The binder covers a patch of ribokinase from Hyphomicrobiales where a helix rich in acidic side chains lies beside a loop and nearby strands. The binder is a nanobody of 115 residues.

Target sequence: MDGHIPEAALHYAKACRKHGIMTSLDGGAVRENTEELLDYIDVAIVSELFCEQLGRSAEDTLEYLRAKGVKVGGVTQGEKGLLWYEAKSPIKRLAALSVPKERVLDTNGAGDTFHGAYVYGYLSNPKGAWEDHFKLARSASAHAIQFLGNEASLPTVQDLDNVQKNFPASDE

Starting nanobody: QVQLVESGGGLVQAGGSLRLSCAASGFTVSTRSMYWYRQAPGKEREWVAAIYPERGRTEYADSVKGRFTISRDNAKNTVYLQMNSLKPEDTAVYYCYVYVGGNYWGQGTQVTVSA

All structures and binding outcomes here are computed predictions, and none is an experimental measurement. Numbering is sequential along each chain. Every change is made in the binder and judged against the parent sequence, the best design so far. Both chains have an E59, so watch which is meant.

## Variant 1

We begin with S33→L in CDR1 and N103→Q in CDR3. The serine hydrogen-bonds to target E63, and the asparagine to the backbone of target I91. Given these changes, the model would expect greatly diminished binding. No reliable pose emerges, and we cannot tell which change is responsible.

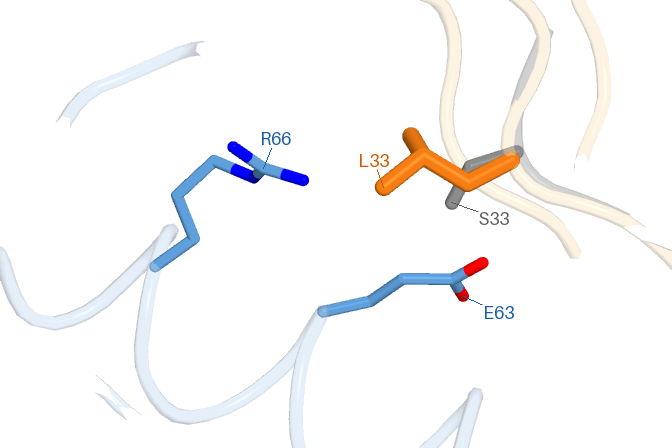
S33→L overlaid on the parent's pose near target E63 and R66, with the old side chain gray, the new one orange and target residues blue. The close-ups each come from a single predicted structure, whose polar contacts are dashed; the description keeps to bonds found in a majority of the models.

## Variant 2

Next come T31→N and E59→Y. The CDR1 threonine grazes target D60, while the CDR2 glutamate forms a salt bridge with target K88. Once both are replaced, the predicted interaction is severely undermined. The placement becomes uncertain, plausibly because tyrosine cannot supply the lysine's countercharge.

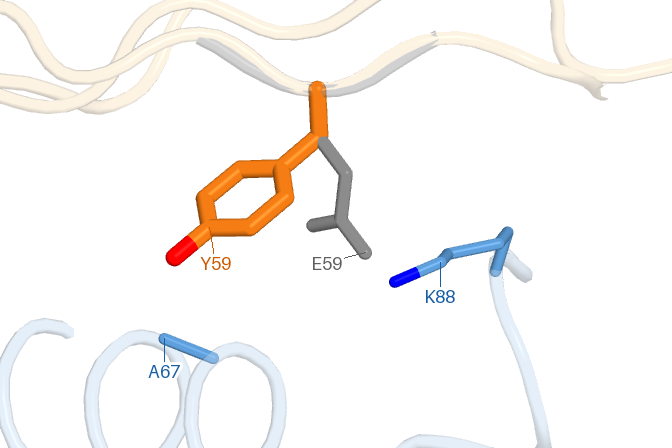
E59→Y overlaid on the parent's pose near target A67 and K88.

## Variant 3

Both P53→Y and R57→E lie in CDR2. The proline has no consistent contact, and the arginine rests against target A67. For binding, this pair is predicted to be favorable, and it enters the parent sequence. Y53 now lies against target D60, E57 only brushes A67, and binder Y52 gains contact with target R66 and A67. The broader aromatic coverage of the helix may explain the gain.

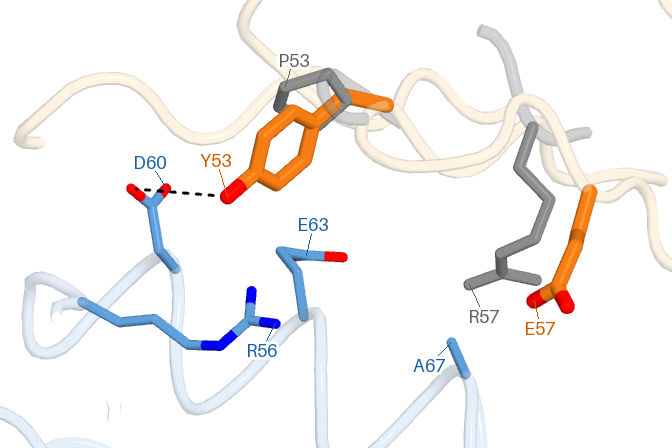
R57→E and P53→Y with target R56, D60, E63 and A67.

## Variant 4

R32→S and E59→G each replace a salt-bridging residue: R32 in CDR1 pairs with target E59 and D60, and binder E59 with target K88. Given this pair, the model would expect far weaker binding. It finds no dependable pose, probably because neither replacement carries a charge.

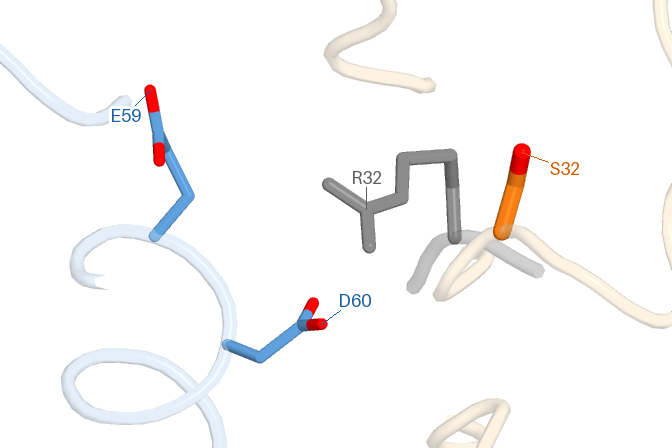
R32→S with target E59 and D60.

## Variant 5

Now consider Y35→M in CDR1 and V100→T in CDR3. The tyrosine touches and hydrogen-bonds to target E63 and R66, while the valine skims target E59. Once these changes are made, the modelled interaction is strengthened, and both are carried forward. M35 keeps only the packing against R66, and T100 still skims E59. The contacts do not explain this gain.

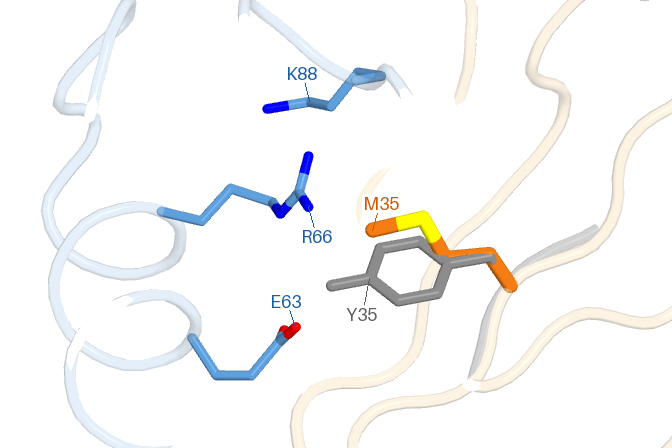
Y35→M with target E63, R66 and K88.

## Variant 6

Y52→K and E57→L alter CDR2, where the tyrosine covers target R66 and A67 and the glutamate grazes A67. The predicted effect is strongly unfavorable. K52 retains only A67, and L57 has no lasting contact. Losing the ring while placing a positive charge near R66 may be costly.

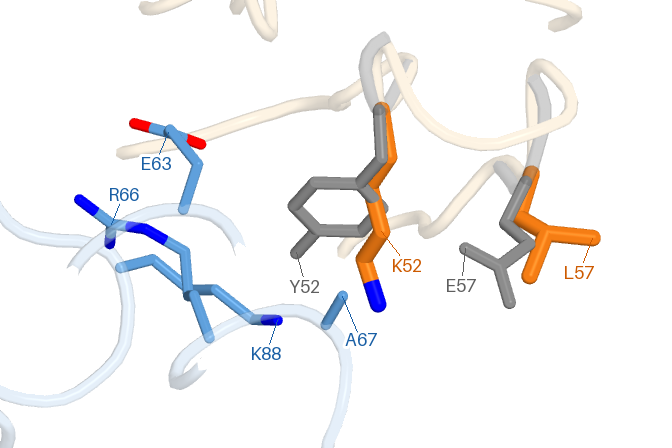
Y52→K and E57→L with target E63, R66, A67 and K88.

## Variant 7

Y52→T is paired with Y99→E. Y52 lies on target R66 and A67, and Y99 in CDR3 sits against target E59, L83 and I91. Given these changes, the model would expect sharply reduced binding. No convincing pose remains. Two large packing surfaces are gone, and a glutamate probably suits neither the greasy L83 and I91 nor the acidic E59.

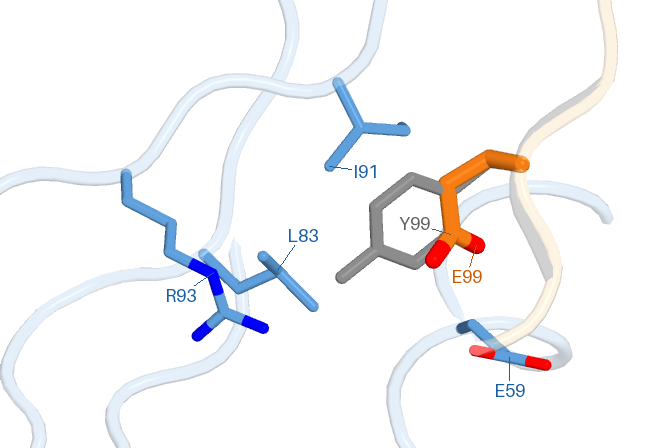
Y99→E overlaid on the parent's pose near target E59, L83, I91 and R93.

## Variant 8

Here we make Y53→W and Y99→D. Y53 contacts target D60 and E63, and Y99 contacts target E59, L83 and I91. Once both are replaced, the computed interaction is badly weakened, with no trustworthy pose. A short, charged aspartate likely fits poorly at 99, though the bulky tryptophan may contribute.

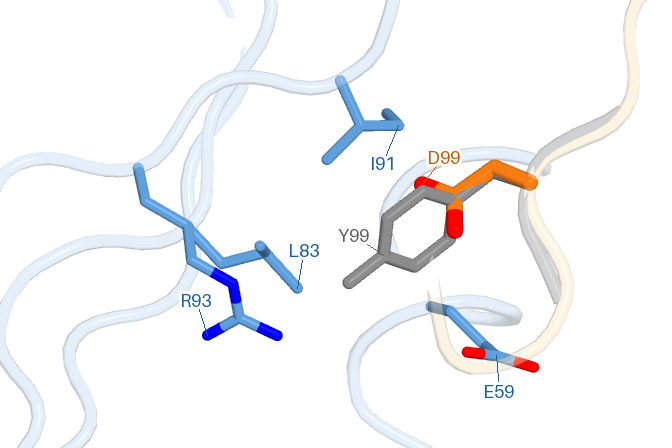
Y99→D overlaid on the parent's pose near target E59, L83, I91 and R93.

## Variant 9

Y53→F and Y99→L put nonpolar side chains at the same two sites, beside target D60 and E63 and beside target E59, L83 and I91. The prediction is unfavorable. F53 only brushes target R56, D60 and E63, and L99 misses L83, perhaps for lack of reach. The binder's G102 backbone gains a hydrogen bond to target E59, but binder R32 loses its salt bridge there, and S33 its hydrogen bond to E63.

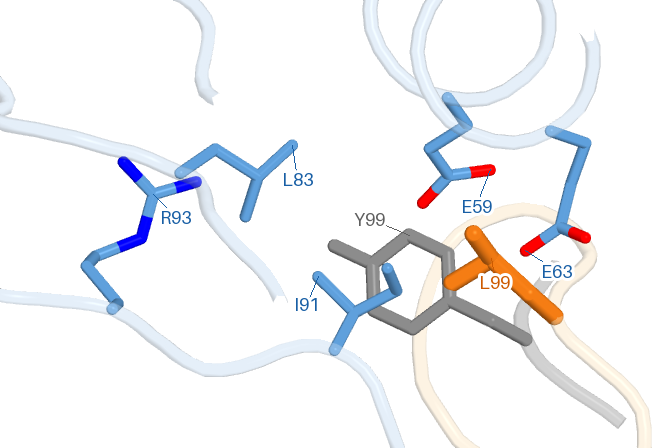
Y99→L with target E59, E63, L83, I91 and R93.

## Variant 10

Y52→F and Y99→F each remove a hydroxyl, from the ring on target R66 and A67 and the ring on target E59, L83 and I91. Given this pair, the model would expect diminished binding. F99 keeps all three partners, whereas F52 loses both and merely grazes target E63. This points to position 52, without isolating it.

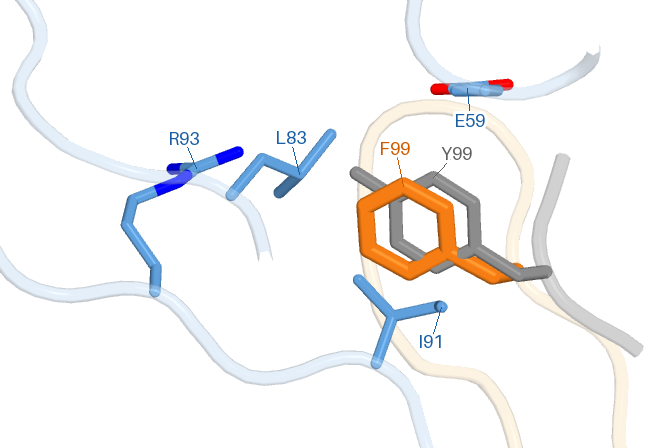
Y99→F with target E59, L83, I91 and R93.

## Variant 11

R32→Q accompanies Y52→F. The arginine bridges to target E59 and D60, and the tyrosine rests on target R66 and A67. Once these changes are made, the predicted interaction is heavily undermined, and the pose is unresolved. Since F52 still allows a pose in variant 10, the lost arginine is the likelier cause.

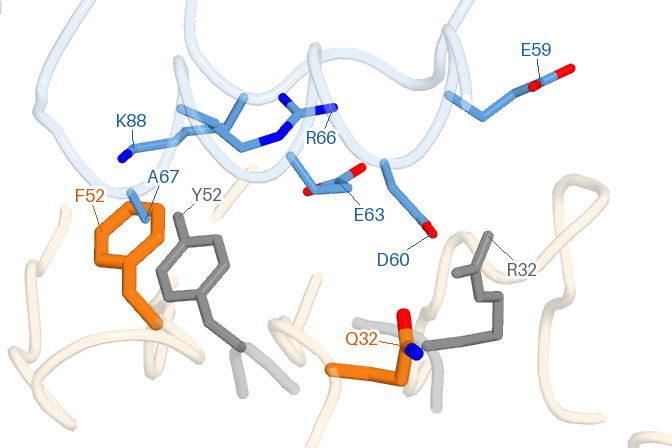
Y52→F and R32→Q with target E59, D60, E63, R66, A67 and K88.

## Variant 12

S33→I replaces the serine bonded to target E63, and T100→V restores the valine at a site that skims target E59. The predicted effect is about neutral, so the parent sequence stays. I33 packs against target E63 and R66, V100 still skims E59, and binder Y53 leaves target D60. The added packing may offset the lost hydrogen bond and contact.

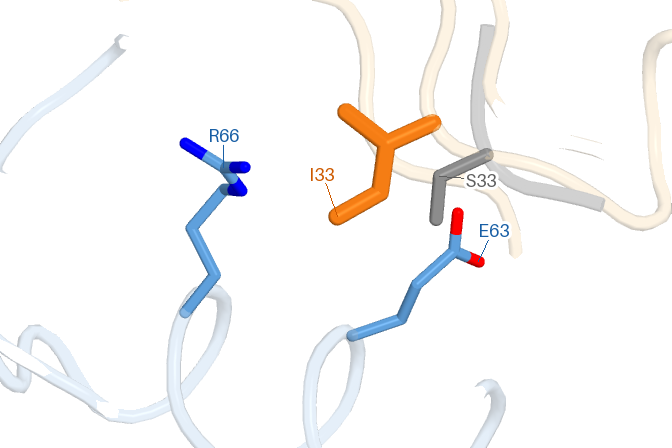
S33→I with target E63 and R66.

## Variant 13

R32→K and Y99→K replace the arginine paired with target E59 and D60 and the ring against target E59, L83 and I91. Given two lysines, the model would expect much poorer binding. It settles on no pose. Lysine keeps the charge at 32 but may lack arginine's reach and forked geometry, and it is probably a poor substitute for the ring at 99.

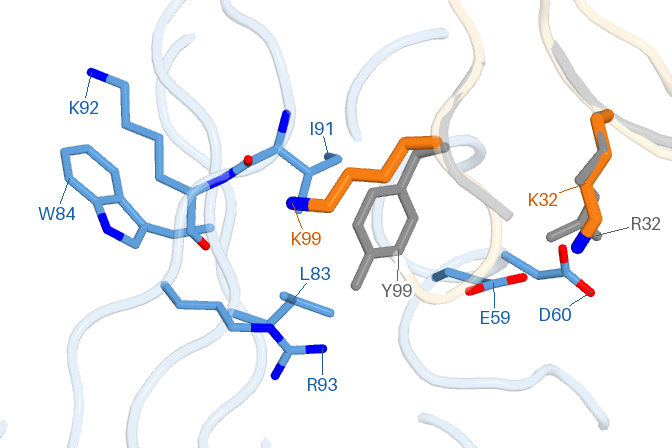
Y99→K and R32→K overlaid on the parent's pose near target E59, D60, L83, W84, I91, K92 and R93.

## Variant 14

Y53→P removes the ring on target D60 and E63, and N103→Q lengthens the amide bonded to the backbone of target I91. Once both are made, the modelled interaction is greatly weakened, with no secure pose. Proline is tolerated in the starting design and Q103 also appears in variant 1, so the longer amide probably misplaces the hydrogen bond.

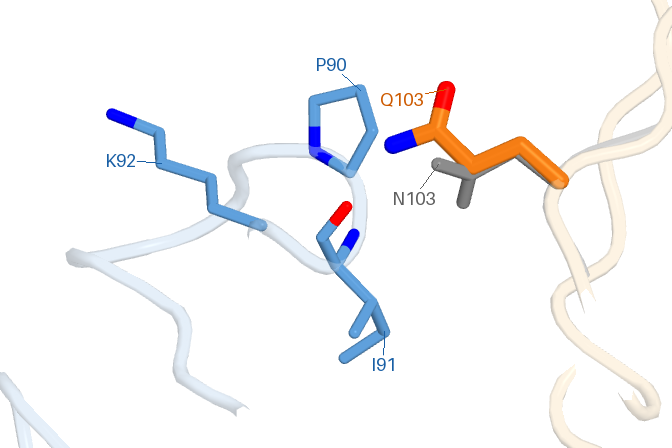
N103→Q overlaid on the parent's pose near target P90, I91 and K92.

## Variant 15

Y97→R and N103→F change two CDR3 residues that hydrogen-bond to the backbone of target I91, with Y97 also resting on target P90. The computed outcome is very unfavorable, and no credible pose appears. Phenylalanine cannot make the side-chain hydrogen bond, and arginine may be unwelcome beside this lysine-bearing loop.

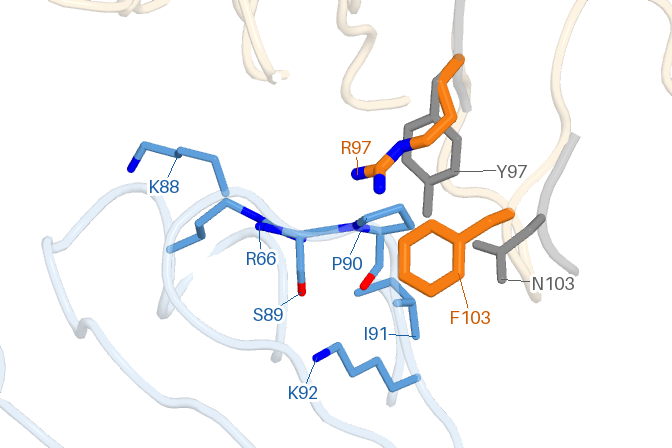
N103→F and Y97→R overlaid on the parent's pose near target R66, K88, S89, P90, I91 and K92.

## Variant 16

Y52→R and Y97→L replace the ring on target R66 and A67 and the ring that engages target P90 and I91. Given these changes, the model would expect binding to fall steeply. The pose is again uncertain. Arginine may repel R66, and leucine has no hydroxyl to offer the I91 backbone.

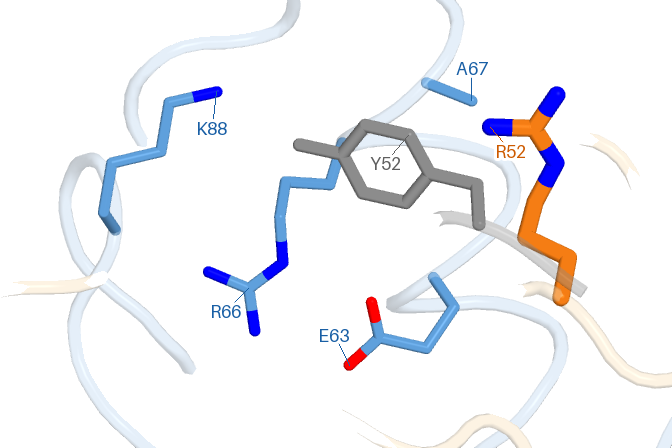
Y52→R with target E63, R66, A67 and K88.

## Variant 17

S33→L is paired with Y53→S. S33 hydrogen-bonds to target E63, while Y53 lies against target D60 and E63. Once both changes are made, the predicted interaction is strengthened, and the pair is kept. L33 packs against target E63 and R66 and bonds to E63 through its backbone. S53 bonds to E63 through both backbone and side chain, and binder Y52 now touches it too. The small serine may let these residues close around the glutamate. L33's appearance here also suggests that Q103 is the problem in variant 1.

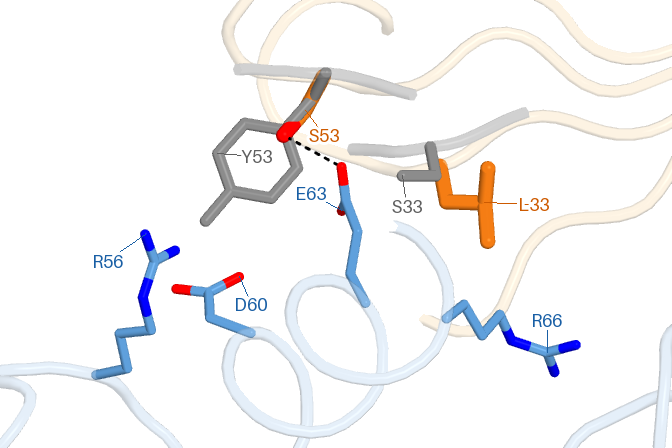
S33→L and Y53→S with target R56, D60, E63 and R66.

## What this target wants

Variant 17 is the best design overall, with a confidently modelled interface and predicted binding far better than at the start. It carries S33→L, Y35→M, P53→S, R57→E and V100→T.

Final nanobody: QVQLVESGGGLVQAGGSLRLSCAASGFTVSTRLMMWYRQAPGKEREWVAAIYSERGETEYADSVKGRFTISRDNAKNTVYLQMNSLKPEDTAVYYCYVYTGGNYWGQGTQVTVSA

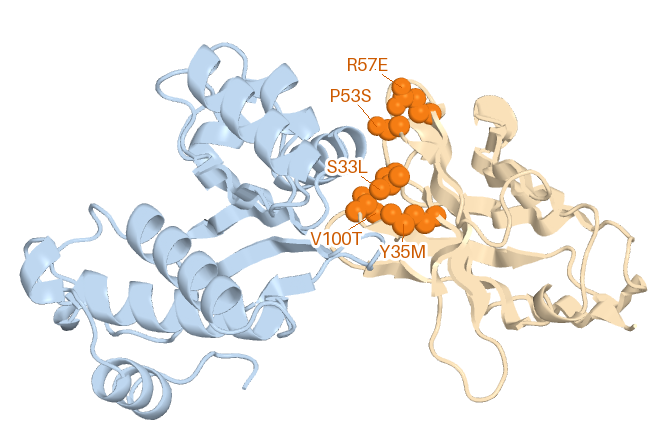
The whole final complex, with the target pale blue, the binder pale orange and side chains that differ from the start as orange spheres.

Because changes come in pairs, lessons about single positions are inferences. Along the helix, the predictions favor binder R32 against target E59 and D60, with leucine at 33 and serine at 53 gathered around target E63. They favor tyrosine at 52, which covers target E63, R66 and A67 and hydrogen-bonds to K88 in the final model, alongside methionine at 35 against R66.

Across the loops and strands, they favor binder E59 opposite target K88, Y97 and N103 bonded to the target's I91 backbone, and a tyrosine ring at 99 against target L83 and I91. Binder E54 pairs with target R56, and framework Y37, W47 and W105 hold target K88 and P90, although none of these four is varied.

The predictions argue against replacing binder R32, even with lysine, removing the charge of binder E59, putting a charge at 99, lengthening N103, or giving up the tyrosines at 52 and 97.